The target was a bacterial thioesterase, a type of enzyme that hydrolyses thioester bonds. Its binding site ran along an exposed strand edge and took in nearby helices and loops, offering backbone groups, nonpolar patches and a few charges.

Target sequence: MEIRPGATAEVALTVTPDRTADVLGNRGVTVLATPFLVGLLEQAAGALIHPHLPPGASTVGTMVEMRHLAPTPVGMTVRARATLLETDGRRYLFAVEAWDEREKVAEGRHERFVIPSLAKFLERATQKIGAAAPPHPPPVRPGPAPREAH

Starting minibinder, 69 residues: METEIRIQLYPPNDDDDGSFVAKATVIRKDDDGETESDLTIRQSPDDGSDAELFAAFQQAKAFLYKFPF

Computed backbone of the complex, before any changes:
Amino acid sequence: MEIRPGATAEVALTVTPDRTADVLGNRGVTVLATPFLVGLLEQAAGALIHPHLPPGASTVGTMVEMRHLAPTPVGMTVRARATLLETDGRRYLFAVEAWDEREKVAEGRHERFVIPSLAKFLERATQKIGAAAPPHPPPVRPGPAPREAH
Amino acid sequence: METEIRIQLYPPNDDDDGSFVAKATVIRKDDDGETESDLTIRQSPDDGSDAELFAAFQQAKAFLYKFPF
């Protein structure tokens, strides 16, 4: 059975101290960190499409465009919703949005692509463990500051 | 404060040797104005498998950890 544009899914996260900006280096800022909010939006999109994938298939993200509109403190719950906007069966485009218990905290778009065989994807990725050279240049960080330039 | 995020893969064009680009842009806005920060990652043809394309996306996503809130 194929899902259609307009289908939705929701996921939720209660903010714990290990999901805050404080843990990511913005000390004392005990609100949900932006990267984890992005992850929650991705989870909502994944939850929408995963039950409809062929056996052995999965998806990966290929685009995130969103705004983080307001902070959410530890102890509050954030609900994320994904709505399917369009698909050709390989590419899925979503509207994504989130609210905490008081207000909207995120809105945007997200895109995922189908990986037809997760097993083949993982097998190829792990073969690189023995590769002679890294596929990317070694990381170089600016002088701040290399710890992340936060 | 509001944080605007764009992370996207761009396929190689005809002028490239098969490489592709992952880009991340973060715009932070507060009462005093806005700042924009960017990251660009180029992937070689030897690494252009599906796994490498999505690894580049994940690397571009890691840029977000510099903007925790």

All structures and binding effects described here were computed, and none was measured.

The binder's first strand paired with the target's Thr62, Val64, Met66 and His68. Its helix lay across the target's Val60, Phe121, Glu42 and Pro35, and its tail reached toward Val31 and Pro71. Each variant was compared with the parent, the best design up to that point.

The first variant put lysine in place of Thr3, whose backbone bonded to the target's His68, and aspartate in place of Glu4, which lay against the target's Arg67. Predicted binding was reduced. Lys3 added a hydrogen bond to the target's Thr34, but the shorter Asp4 hardly reached Arg67, and the binder's Phe69 lost its backbone bond to the target's Asn26. These losses may have outweighed the gain.

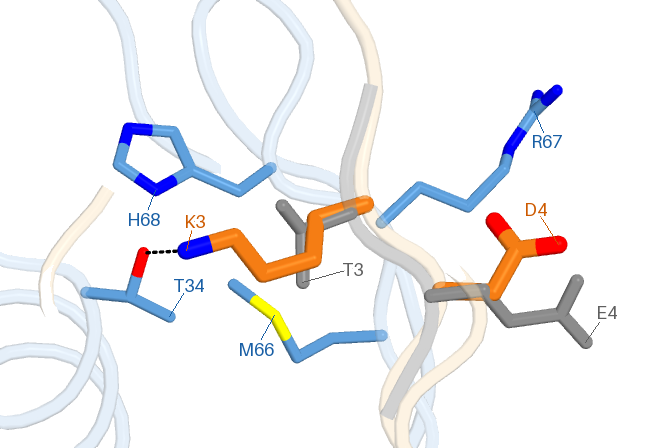
Lysine at 3 and aspartate at 4 near Thr34, Arg67 and His68, with old side chains gray, new ones orange and target residues blue. Each close-up shows one of several predicted models, with close polar atoms joined by dashes; the text follows the consensus of the predictions, so the two can differ.

Next came isoleucine in place of Ala56, which had no lasting target contact, and tyrosine in place of Phe69, which touched the target's Asn26, Val31, His68, Ala70 and Pro71. Predicted binding improved, and this variant became the parent. Ile56 stayed off the target, and Tyr69 kept all but the Ala70 contact, so the contacts did not explain the gain.

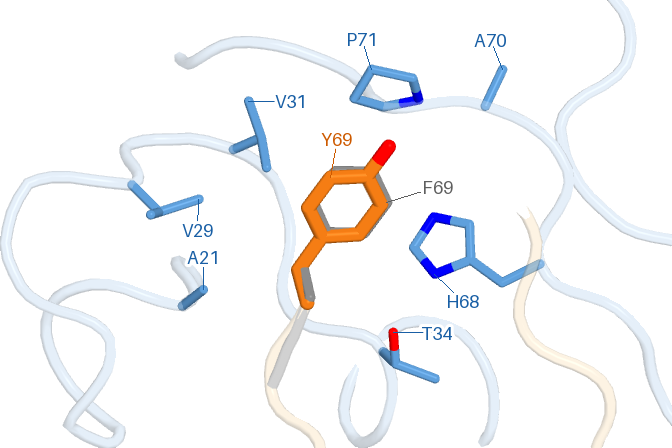
Tyrosine in place of Phe69 near the target's Val31, His68 and Pro71.

Methionine in place of Leu64, which rested on the target's Pro35 and Val38, was paired with leucine in place of Phe67, which grazed the target's Thr34 and Pro35. Predicted binding was greatly reduced. Met64 kept both partners, but Leu67 made no consistent contact, the binder shifted, and its Pro68 left the target's Ala21, Leu24 and Thr34. The original pair may have held the tail in position.

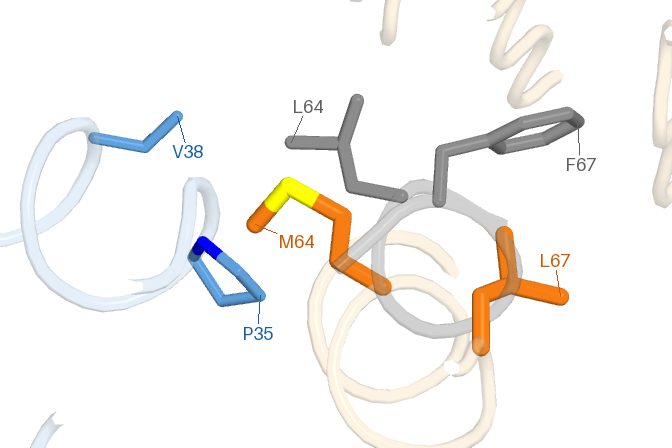
Methionine at 64 and leucine at 67, with the target's Pro35 and Val38.

Another variant had valine in place of Leu9, which paired with and leaned on the target's Thr62, and tyrosine in place of Phe54, which covered the target's Val60 and Phe121. With predicted binding improved, it became the parent. Both positions kept their partners, while the binder's Leu53 gained the target's Val60 and Thr62, and Phe57 gained the target's Val64. The smaller, strand-favoring valine may have let the helix settle closer, though neither edit was tested alone.

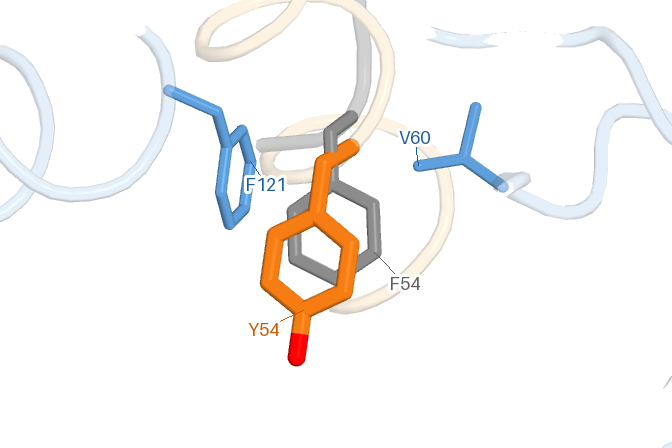
Tyrosine in place of Phe54 beside the target's Val60 and Phe121.

Glutamine in place of Val9, the partner of the target's Thr62, accompanied tyrosine in place of Phe57, which spanned the target's Gly61 through Val64. The pair reduced predicted binding. Tyr57 traded Val64 for a hydrogen bond to the target's Glu42, while Gln9 lost the backbone bond to Thr62, probably loosening that end of the strand.

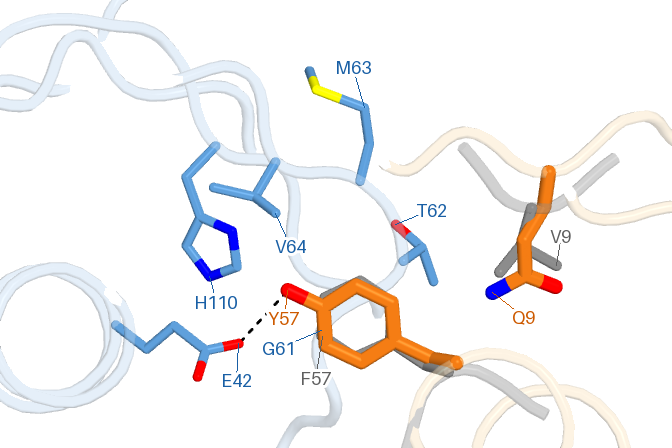
Glutamine at 9 and tyrosine at 57 near the target's Glu42 and Thr62.

Aspartate in place of Glu4, beside the target's Arg67, returned with lysine in place of Gln43, which had no regular target contact. Predicted binding was essentially unchanged. Asp4 only brushed Arg67 and Lys43 stayed clear. The packing at position 4 thus seemed dispensable, casting suspicion on Lys3 in the first variant.

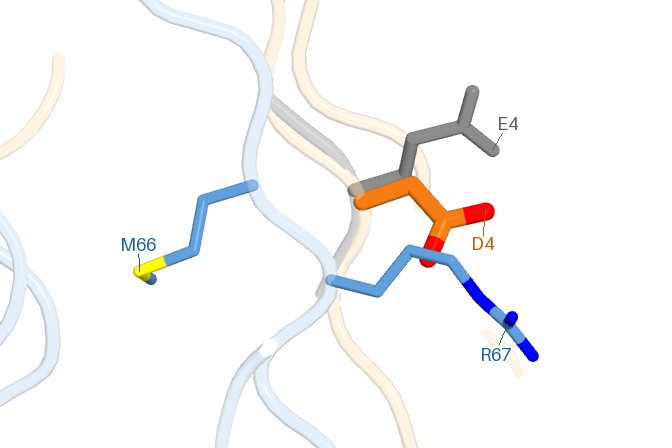
Aspartate in place of Glu4 near the target's Met66 and Arg67.

Alanine in place of Glu2, which formed a salt bridge with the target's Arg67 and touched its Leu69, came with glutamate in place of Ile5, which paired with and packed against the target's Met66. Predicted binding was sharply reduced, and no reliable bound arrangement emerged. Losing the salt bridge, putting a charge in nonpolar surroundings, or both could have been responsible.

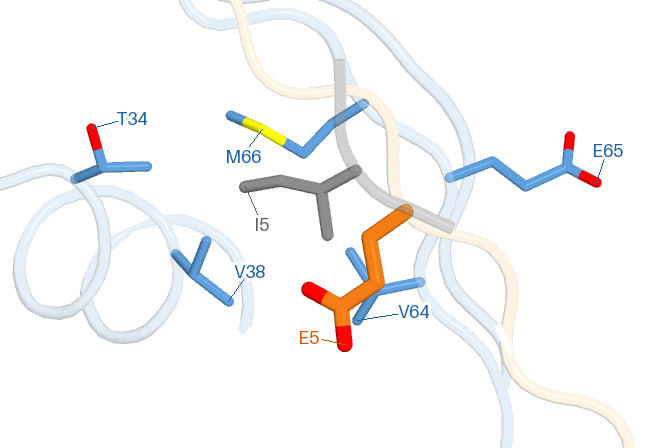
Glutamate in place of Ile5, laid onto the parent's pose near the target's Val38, Val64 and Met66.

Glutamine in place of Leu53, which sat on the target's Val60 and Thr62, was combined with methionine in place of Tyr69, which touched the target's Asn26, Val31, His68 and Pro71. Here predicted binding was reduced. Gln53 kept its neighbors but was more polar, and Met69 lost Val31 and the bond to Asn26. Either could have mattered.

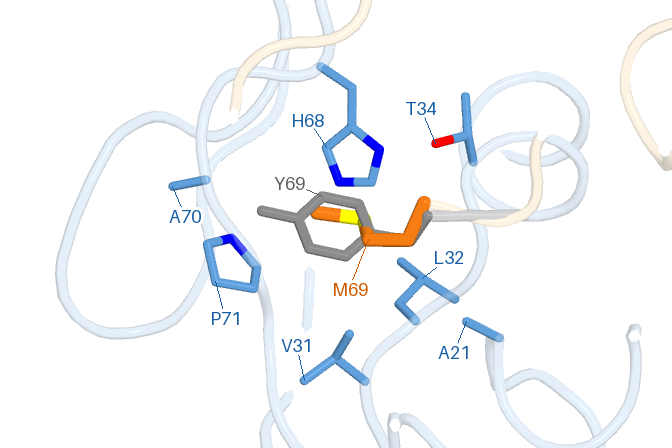
Methionine in place of Tyr69 near the target's Val31, His68 and Pro71.

Then came glutamine in place of Thr3, the backbone partner of the target's His68, and isoleucine in place of Leu53, on the target's Val60 and Thr62. Predicted binding stayed about level. The binder shifted and Ile53 scarcely met the target, but Gln3 bonded to the target's Thr34 and Ile5 gained the target's Val38 and Val64, perhaps compensating.

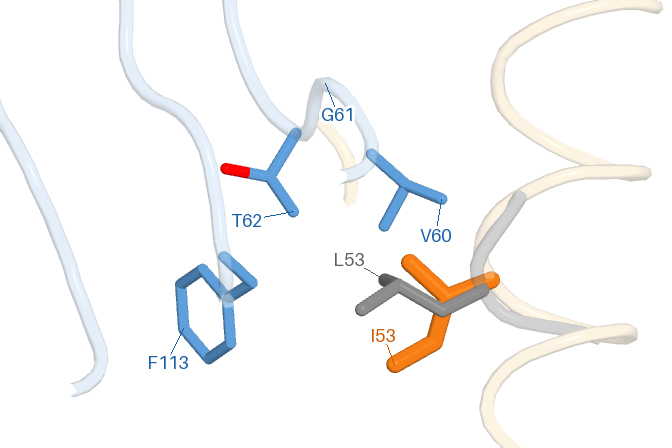
Isoleucine in place of Leu53 near the target's Val60 and Thr62.

Arginine in place of Glu4, against the target's Arg67, was tried with phenylalanine in place of Tyr69, by the target's Val31, His68 and Pro71. This left predicted binding about the same. Arg4 still lay on Arg67 despite their like charges, and Phe69 regained the target's Ala70. Neither the acid nor the hydroxyl appeared necessary.

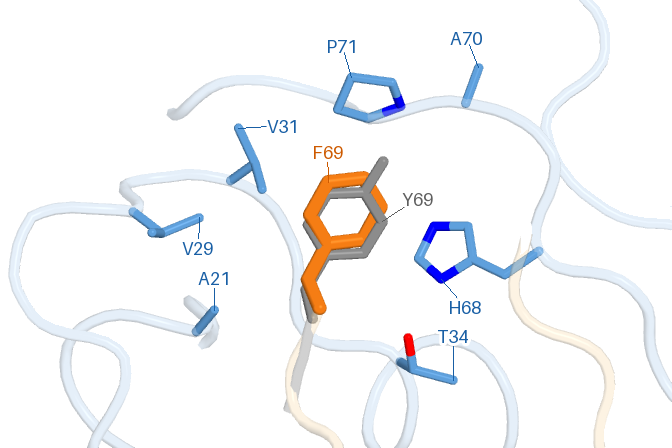
Phenylalanine in place of Tyr69 near the target's Val31, Ala70 and Pro71.

Glutamine in place of Glu2, the salt-bridge partner of the target's Arg67, joined leucine in place of Val9, on the target's Thr62. The result was reduced predicted binding. The salt bridge vanished, the binder moved, Ile5 stopped packing against the target's Met66, and Leu53 left the target's Val60 and Thr62. That fitted the idea that valine made room for the helix, although the lost charge could also have contributed.

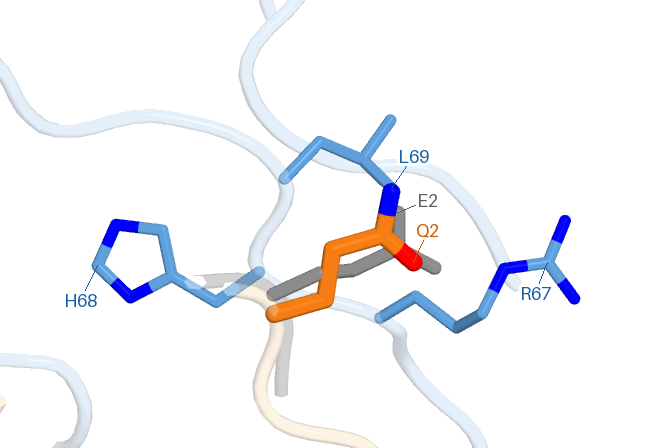
Glutamine in place of Glu2 near the target's Arg67 and Leu69.

Tyrosine in place of Phe57, over the target's Gly61 through Val64, reappeared with arginine in place of Tyr69, which touched the target's Asn26, Val31, His68 and Pro71. Predicted binding hardly changed. Tyr57 again bonded to the target's Glu42, and Arg69 kept only Val31 and His68. This suggested that Gln9 caused the earlier loss alongside Tyr57, and that position 69 did not require a ring.

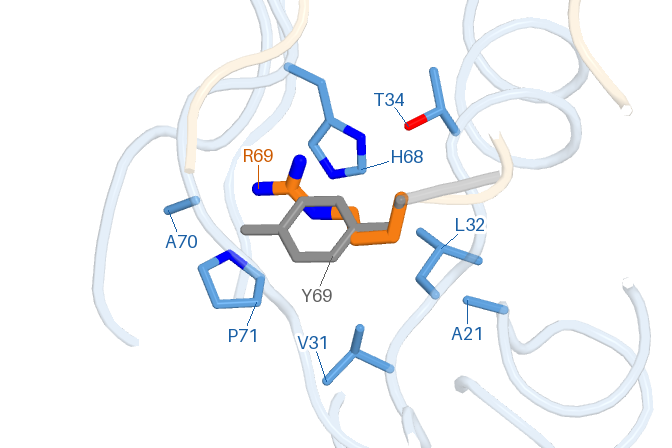
Arginine in place of Tyr69 near the target's Val31 and His68.

Glutamine in place of Thr3, opposite the target's His68, was also tried with valine in place of Ile5, on the target's Met66. No clear change in predicted binding followed. Gln3 again bonded to the target's Thr34, and Val5 lost its packing on Met66 but kept the backbone bond. A smaller branched, nonpolar residue apparently sufficed.

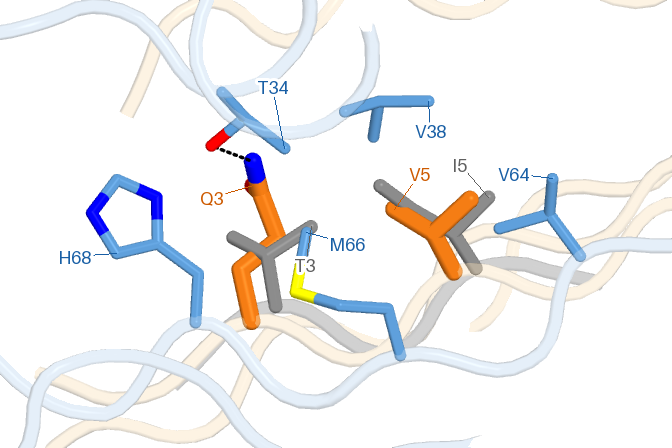
Glutamine at 3 and valine at 5 near the target's Thr34, Met66 and His68.

Aspartate in place of Glu4, on the target's Arg67, accompanied threonine in place of Pro68, which touched the target's Ala21 and Leu24 and bonded backbone to backbone with its Thr34. Predicted binding was reduced. Asp4 still met Arg67, while Thr68 kept both packing partners, added the target's Ala33 and bonded to Thr34 through its side chain instead. Since this parent had tolerated Asp4, the loss of proline's rigidity was the likelier cause.

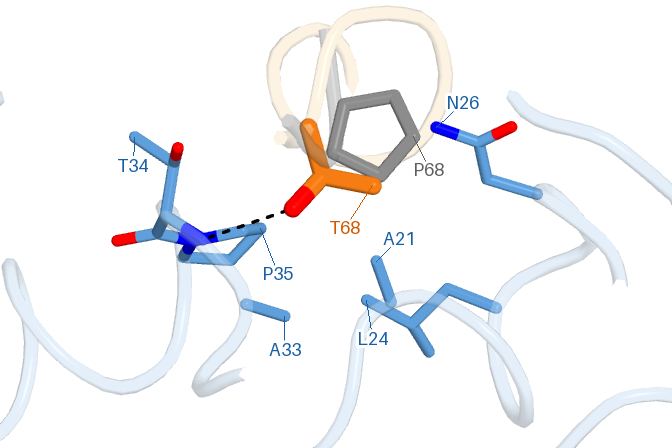
Threonine in place of Pro68 near the target's Ala21, Leu24 and Thr34.

Alanine in place of Glu4, next to the target's Arg67, came with methionine in place of Tyr54, on the target's Val60 and Phe121. Predicted binding remained much the same. Ala4 made only glancing contact, while Met54 kept both partners, suggesting that this patch needed nonpolar bulk more than a ring.

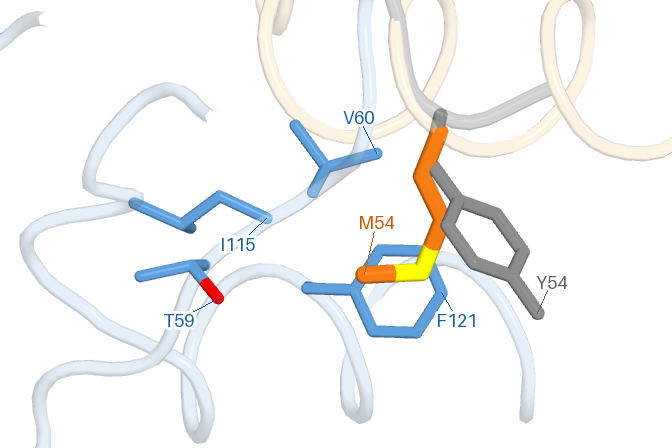
Methionine in place of Tyr54 beside the target's Val60 and Phe121.

Phenylalanine in place of Leu53, on the target's Val60 and Thr62, was paired with glutamine in place of Phe57, across the target's Gly61 through Val64. A large reduction in predicted binding followed. Phe53 kept only Thr62, Gln57 kept only Gly61 despite bonding to its backbone, and the binder's Lys61 stopped packing against the target's Glu42. One hydrogen bond probably could not replace a broad aromatic face.

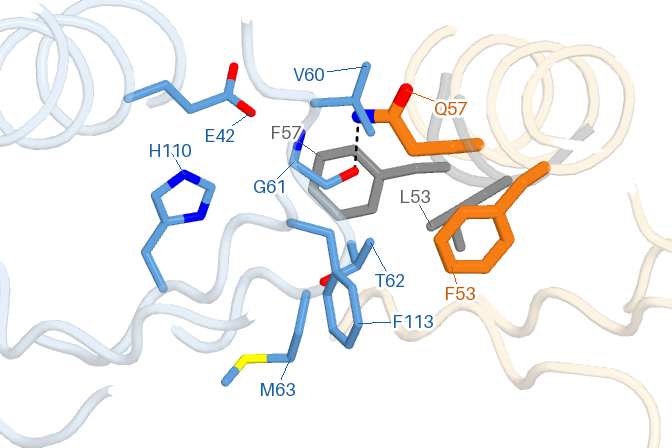
Phenylalanine at 53 and glutamine at 57 near the target's Val60, Gly61 and Thr62.

Glutamine in place of Ile5, on the target's Met66, was combined with glutamate in place of Asp50, which touched the target's Ile115. Predicted binding was greatly reduced, and the binder could not be placed with confidence. Both polar substitutions at position 5 had now ended this way, suggesting a need for a nonpolar side chain, though each came with another edit.

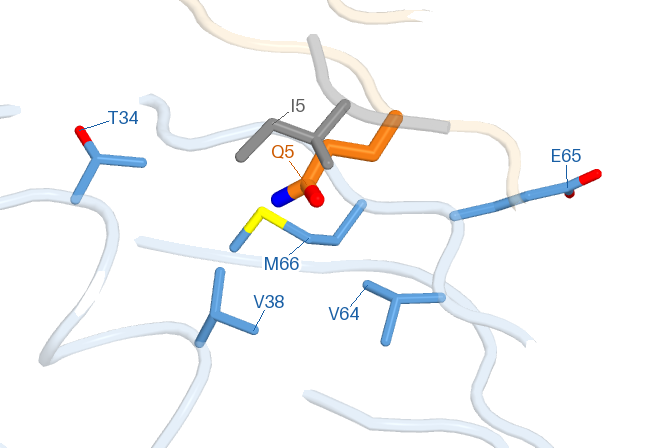
Glutamine in place of Ile5, laid onto the parent's pose near the target's Val38, Val64 and Met66.

The best design overall was the fourth variant, carrying Val9, Tyr54, Ile56 and Tyr69. Its predicted binding was improved over the start, and its interface was modelled with confidence.

Final sequence: METEIRIQVYPPNDDDDGSFVAKATVIRKDDDGETESDLTIRQSPDDGSDAELYAIFQQAKAFLYKFPY

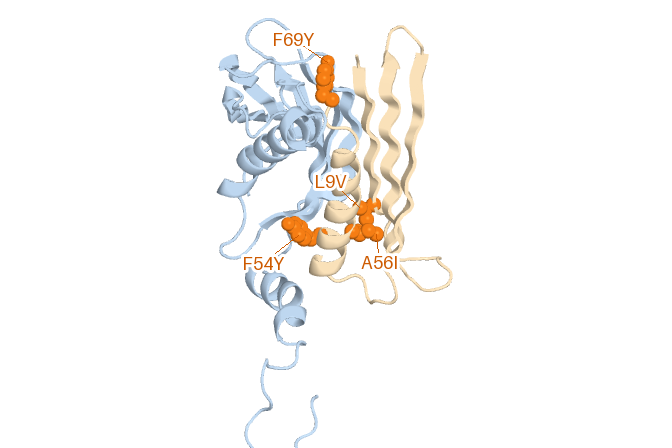
The final complex, with the target pale blue, the binder pale orange and the changed side chains as orange spheres.

The predictions favored a binder strand paired through positions 3, 5, 7 and 9 with the target's His68, Met66, Val64 and Thr62. They favored isoleucine or valine at binder position 5, valine at 9, and glutamate at 2 facing the target's Arg67. On the helix, they favored leucine or isoleucine at 53, nonpolar bulk at 54 over the target's Val60 and Phe121, and an aromatic ring at 57. Near the tail, they favored keeping Leu64, Phe67 and Pro68, while binder positions 4 and 69 accepted more variety.

With the caution that every edit came in a pair, the predictions argued against polar residues at binder positions 5 and 9, lysine at 3, and losing the charge at 2, the ring at 57 or the proline at 68.